Biochemist: The target is a PUA domain-containing protein from Phycisphaerae.

Target sequence: MSEHLTSRKCWIAHTLRSRGKLIIDDGARIALCEHGKSLLPSGITAVDGTFRKGDTVAVLDRQGREIARGMTNYSAAQVLKIKGLKSTQIAKALGESPYDEVIHRNNMTLR

Starting binder sequence: SNYVDLSKEEIRVAKKALLKKYGDEKLADNMIELFFKDADIFDKDLIIAIKFLEVIKDEDIAFKLKKTLYKIADYHDN

Backbone model:
């Protein structure tokens, strides 16, 4: 049974095929859910699946519950290299730093 | 367009993919024009946009189109 979708952004996030999962710590969960913040690499603890930049990925809490979905700015391979790092460390890890966020708040919907 | 930054070559690649899938030039042109509009988008237009994205294999074109789709949806939600 489908959930009741309340916005166009939410509908897009659930209609585009999810390609992977990002597991986040409690600090990032609070930042996303309570403060409307973007998902930064420093809050990511694990990456599951294979995805490219622009793909829709699911964001899971530590209990494996999906709390958000959104468009990733980085591939799975890139996220694996930068997870846990501060934004100032991205360029060193990837050779470039086009985005500070893995998922921008404008490209993300909360469950 | 205000919403998507596709080159002339990228538009040509996208149109070729749409023509191969649907065989209808007017439909292909309309689907592409959806992403150059700076106007309200109805729910049927979102379905059309997703169908367009399903035929695009070029990673950079797909990224730009998906980013634009989220931007349009966010505009309409606010």
């Amino acid at each position: 049974m489908s959930e009741h979708l309340t916005s166009r952004k939410c509908w897009i996030a659930h209609t585009l095929r999810s390609r992977g999962k990002l597991i986040i710590d409690d600090g990032a969960r609070i930042a996303l859910c309570e403060h409307g913040k973007s998902l930064l690499p420093s809050g990511i603890t694990a990456v599951d699946g294979t995805f490219r930049k622009g793909d829709t990925v699911a964001v899971l809490d530590r209990q494996g519950r999906e709390i958000a979905r959104g468009m990733t700015n980085y591939s799975a391979a890139q996220v694996l290299k930068i997870k846990g790092l501060k934004s100032t460390q991205i360029a060193k890890a990837l050779g470039e730093s086009p985005y500070d966020e893995v998922i921008h708040r404008n490209n993300m919907t909360l469950r | 367009s205000n919403y998507v930054d596709l080159s002339k070559e990228e538009i040509r690649v996208a149109k070729k993919a749409l023509l191969k899938k649907y065989g209808d030039e007017k439909l292909a042109d309309n689907m592409i024009e959806l992403f150059f509009k700076d106007a309200d988008i109805f729910d049927k237009d979102l379905i059309i946009a997703i169908k367009f994205l399903e035929v695009i294999k070029d990673e950079d074109i797909a990224f730009k189109l998906k980013k634009t789709l989220y931007k349009i949806a966010d505009y309409h939600d606010n």

Structural biologist: All structures and effects here are computed predictions, judged at the interface, rather than measurements.

Biochemist: What does the binder swap F63K do in the first trial?

Structural biologist: It is expected to hurt. F63 rests against the target's K53, G54, M71 and Y99, whereas the lysine variant cannot be placed reliably. Losing the ring and bringing positive charge near K53 may both contribute.

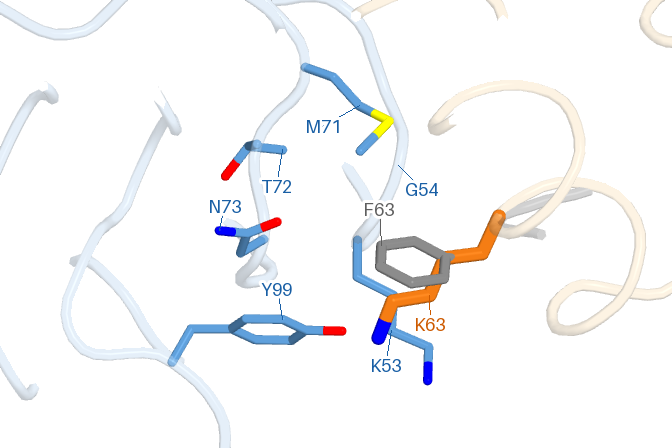
F63K overlaid on the parent's pose near target K53, M71 and Y99, with the old side chain gray, the new one orange and target residues blue. These views use one predicted model apiece and draw its polar contacts as dashes; the description keeps to bonds found in a majority of the models.

Biochemist: And F63Y?

Structural biologist: It scores about level with the parent sequence. Tyrosine keeps the ring's contacts and adds hydrogen bonds to target N73 and Y99, while binder E59 loses contact with target K53. The hydroxyl seems tolerated, without net benefit, so F63 stays.

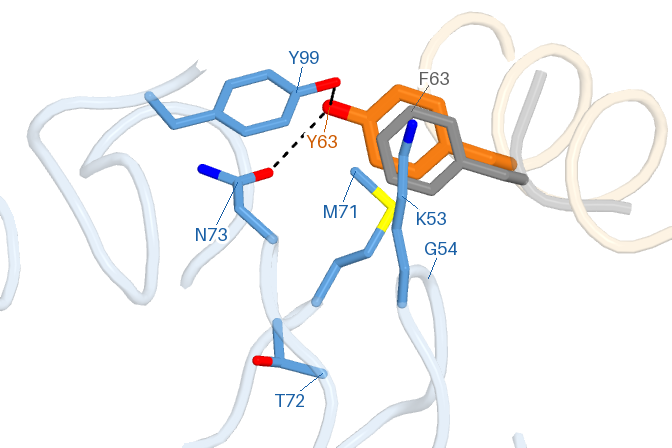
F63Y with target K53, M71, N73 and Y99.

Biochemist: What about E59D, L69D and Y70F together?

Structural biologist: The trio scores below the parent sequence, with no dependable pose. In the parent, E59 touches target R52 and K53, L69 touches I12, and Y70 lies against K9, I12, M71 and N107. Aspartate beside the hydrophobic I12 could be costly, but this trial cannot separate the swaps.

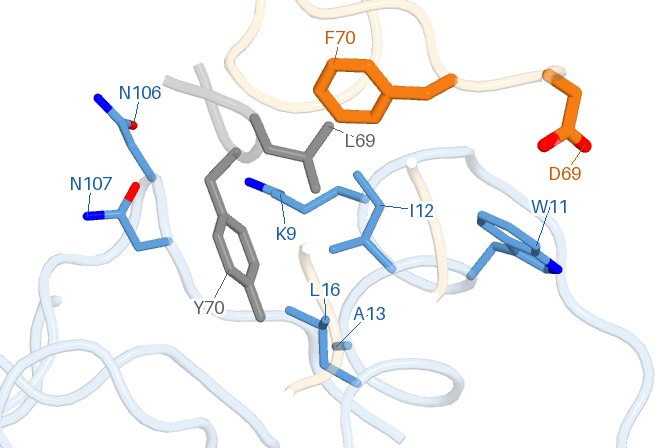
Y70F and L69D overlaid on the parent's pose near target K9, I12 and N107.

Biochemist: How does Y70Q fare?

Structural biologist: This swap is expected to hurt, and the binder's placement becomes uncertain. Flexible, polar glutamine probably cannot replace the broad ring that covers target I12 and M71.

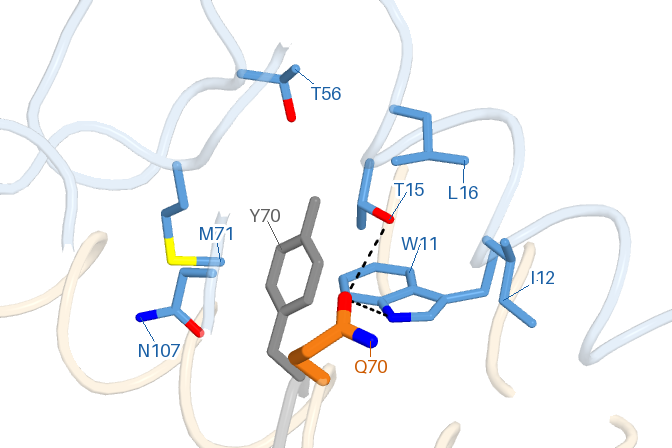
Y70Q with target I12, M71 and N107.

Biochemist: Next come I50M and L53V, in the binder's third helix.

Structural biologist: They score above the parent sequence and are carried forward. I50 touches target W11, T15 and L16; M50 trades W11 for I12. Binder L53 only grazes L16, and valine makes no lasting contact. Elsewhere, binder D43 reaches W11, E54 reaches L16 and E59 hydrogen-bonds to the backbone of target K53, while binder L69 loosens from I12. Flexible methionine may suit this hydrophobic patch, though neither swap is isolated.

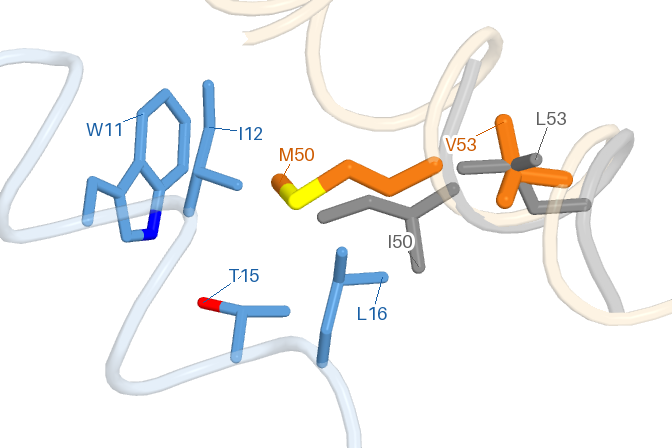
I50M and L53V with target W11, I12, T15 and L16.

Biochemist: What happens with L69P?

Structural biologist: It is expected to hurt badly. Leucine now merely brushes target I12, yet the proline variant has no trustworthy pose. Proline lacks a backbone amide hydrogen and probably disrupts the fourth helix, which carries much of the interface.

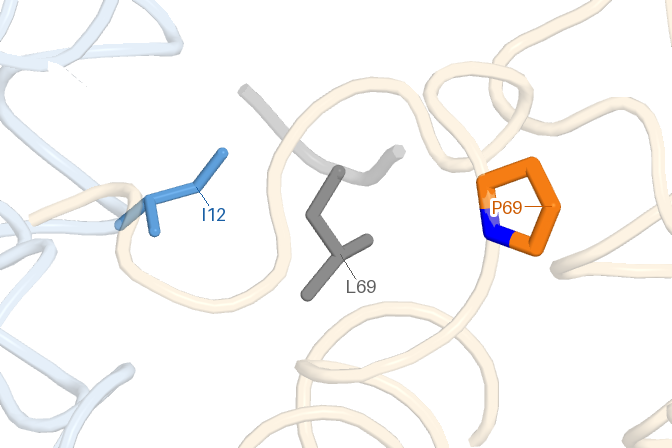
L69P overlaid on the parent's pose beside target I12.

Biochemist: And Y70R?

Structural biologist: That falls far below the parent sequence. Tyrosine's fit against target K9, I12, M71 and N107 gives way to an unreliable pose. Arginine removes the aromatic ring, and its charge may be unwelcome near K9.

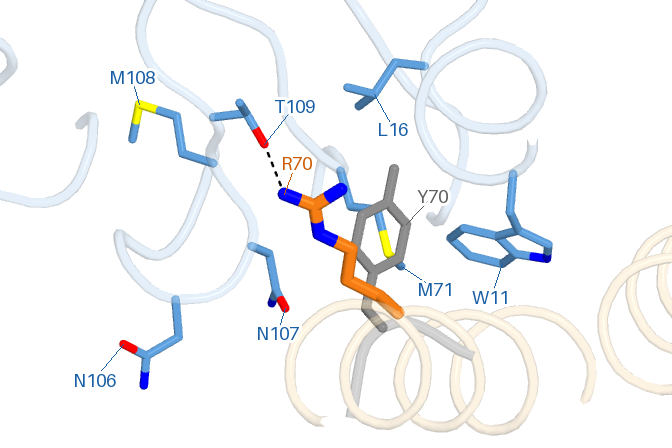
Y70R with target W11, M71 and N107.

Biochemist: What does F63T do?

Structural biologist: It is expected to hurt greatly, leaving the docking uncertain. Threonine is probably too short to span target K53, G54, M71 and Y99 as phenylalanine does. Of the residues tried here, only the aromatic ones hold up.

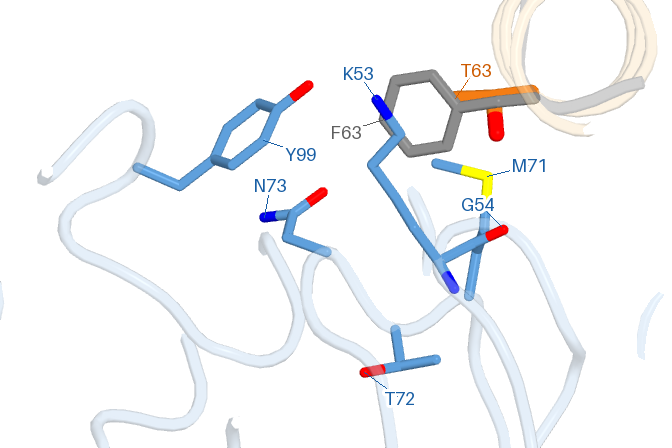
F63T with target K53, G54, M71 and Y99.

Biochemist: How about Y3E, K20R and D45F?

Structural biologist: Together they score far above the parent sequence and replace it. None of these positions touches the target steadily, before or after. Binder F42 gains contact with target R8, E54 with the backbone of R17, and K66 with M71. Meanwhile, binder D43 leaves target W11, L46 leaves R8, and E59 loses its backbone hydrogen bond. The effect may be indirect; these shifts don't clearly explain it.

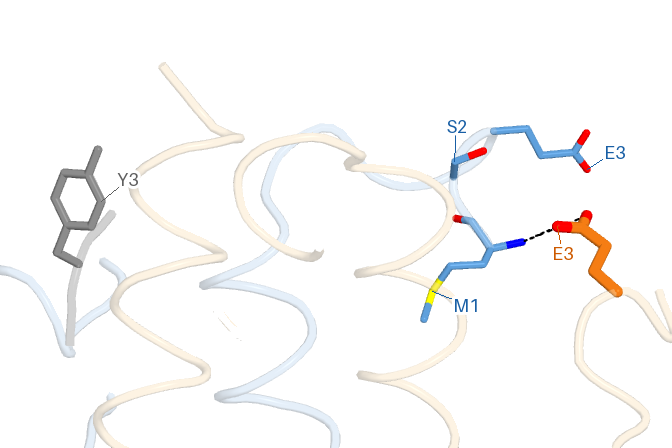
Y3E near target M1, S2 and E3, with the old binder overlaid on the new pose.

Biochemist: And E33K with V53L?

Structural biologist: The pair is expected to make little difference and is dropped. Binder position 33 has no stable contact, and either residue at 53 just skims target L16. Binder K66 gains L16, but E54 loses L16 and R17, and D60 loses its salt bridge to target K53.

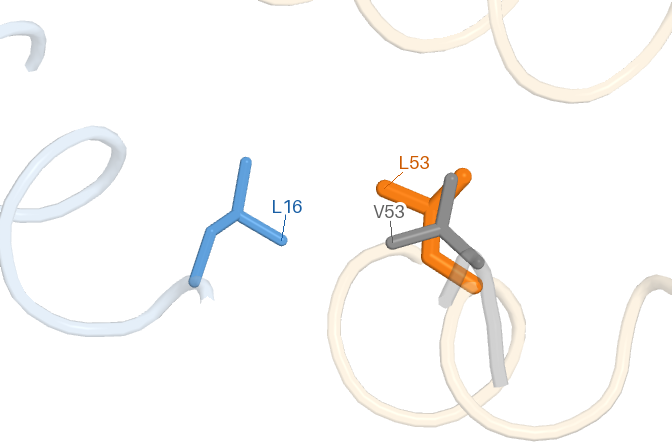
V53L beside target L16.

Biochemist: What if V53L comes with D5E and L27K?

Structural biologist: That combination is expected to help, and it becomes the parent sequence. Binder positions 5 and 27 stay off the interface, and L53 again skims target L16. The previous trial's contact shifts recur, now with a salt bridge from binder E59 to target R52. That bridge may contribute, but no single swap earns the credit.

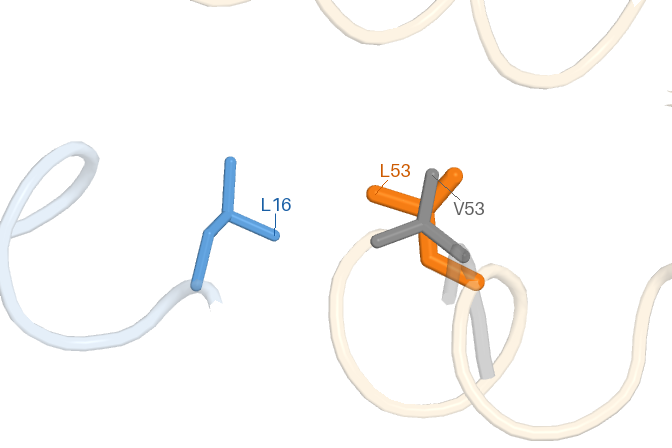
V53L, from the combination with D5E and L27K, beside target L16.

Biochemist: What do I61L and Y70F do together?

Structural biologist: They score far below the parent sequence. Position 61 makes no steady target contact either way. F70 keeps tyrosine's contacts with target K9, I12 and N107 and adds M71. Binder E59 also settles against target R52, while H76 loses R8. Those small changes don't account for such a drop.

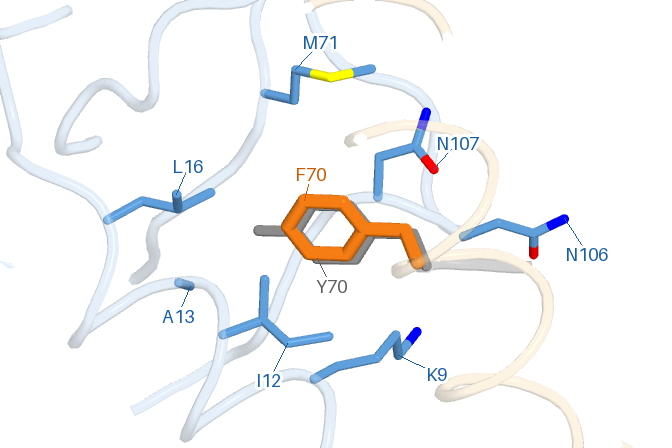
Y70F with target K9, I12, M71 and N107.

Biochemist: And F36K, in the binder's second helix?

Structural biologist: It scores above the parent sequence and is kept. Neither side chain engages the target, but binder D77 gains a salt bridge to target R8 as H76 loses contact with it. Any benefit is presumably indirect, perhaps through how the binder's helices settle.

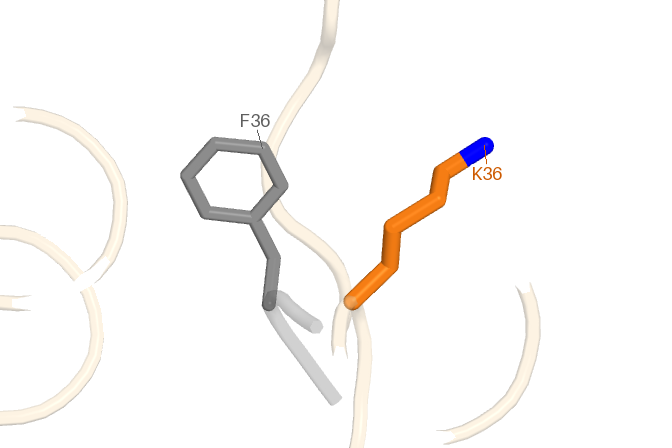
F36K, with no target residue close enough to draw.

Biochemist: What about D43N, Y70Q and A73G?

Structural biologist: These are expected to hurt severely, and no reliable pose emerges. Asparagine cannot form D43's salt bridge with target R8, and glutamine removes the ring beside I12. Glycine loses the methyl group lying against R8 and K9, and tends to loosen helices. Y70Q hurts alone in an earlier trial, so the others' shares are unknown.

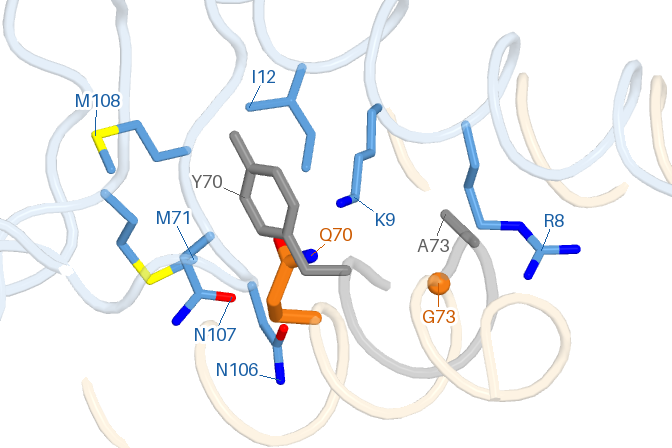
Y70Q and A73G with target R8, K9, I12 and N107.

Biochemist: How does I56E fare?

Structural biologist: It scores about even with the parent sequence, which stands. This binder loop position has no steady target contact with either residue, which may be why it tolerates a charge.

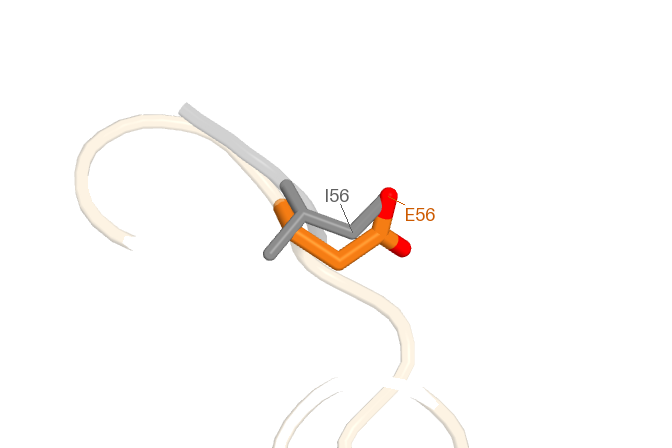
I56E, with no target residue close enough to draw.

Biochemist: And Y70F on its own?

Structural biologist: It is expected to hurt. Phenylalanine retains the contacts with target K9, I12 and N107 and adds A13, L16 and M71, so touching more residues is no guarantee of improvement. The hydroxyl appears to matter, although no hydrogen bond to the target explains why.

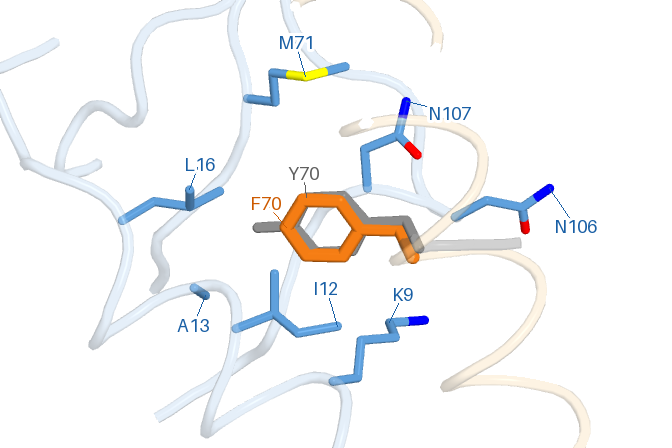
Y70F with target K9, I12, A13, L16, M71 and N107.

Biochemist: What does L69Q do?

Structural biologist: It lands far below the parent sequence, with an uncertain pose. Leucine's glancing contact with target I12 hardly explains that. Since proline and the combination containing aspartate also fare poorly, leucine may be supporting the binder's own fold.

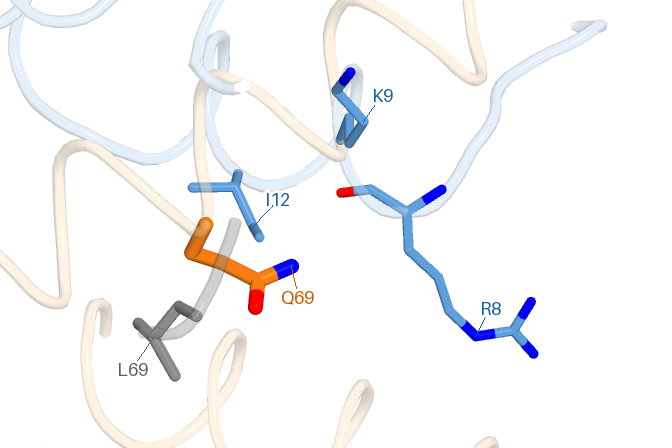
L69Q overlaid on the parent's pose near target R8, K9 and I12.

Biochemist: Which design comes out best overall?

Structural biologist: The one carrying Y3E, D5E, K20R, L27K, F36K, D45F and I50M, with position 53 back to leucine. It scores far above the start and has a confidently predicted interface. Of its swapped residues, only M50 touches the target steadily.

Final binder sequence: SNEVELSKEEIRVAKKALLRKYGDEKKADNMIELFKKDADIFDKFLIIAMKFLEVIKDEDIAFKLKKTLYKIADYHDN

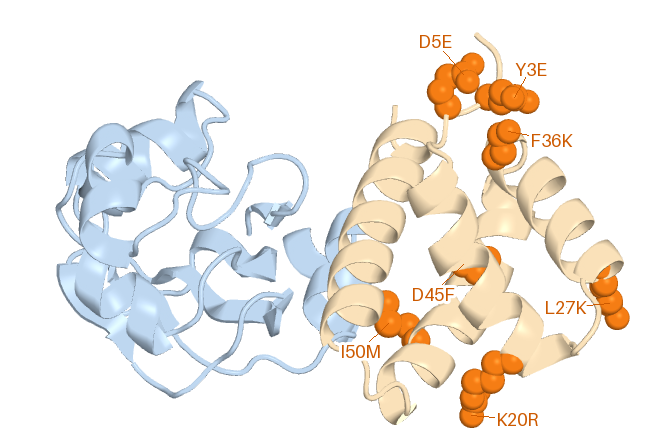
The final complex, with the target pale blue, the binder pale orange and side chains that differ from the start as orange spheres.

Biochemist: So what does this target want from a binder?

Structural biologist: The predictions favor a hydrophobic center flanked by acidic residues, presented by the binder's third and fourth helices. Binder L46, I47 and M50 cover the target patch formed by W11, I12, T15 and L16. Position 63 wants an aromatic ring, phenylalanine or tyrosine, against target K53, G54, M71 and Y99. Position 70 favors tyrosine specifically, beside target K9, I12 and N107, and position 69 favors leucine despite its slight contact.

Around that center, binder D43 and D77 pair with target R8, D74 with K9, and E59 with R52. Binder K66 hydrogen-bonds to the backbone of target G54, and A73 sits against R8 and K9. These contacts appear in the best model, but none is tested by a lone swap.

The predictions argue against lysine or threonine at binder position 63, glutamine, arginine or phenylalanine at 70, and proline or glutamine at 69. They also favor exploring positions away from the interface, where swaps can improve the predicted binding without touching the target.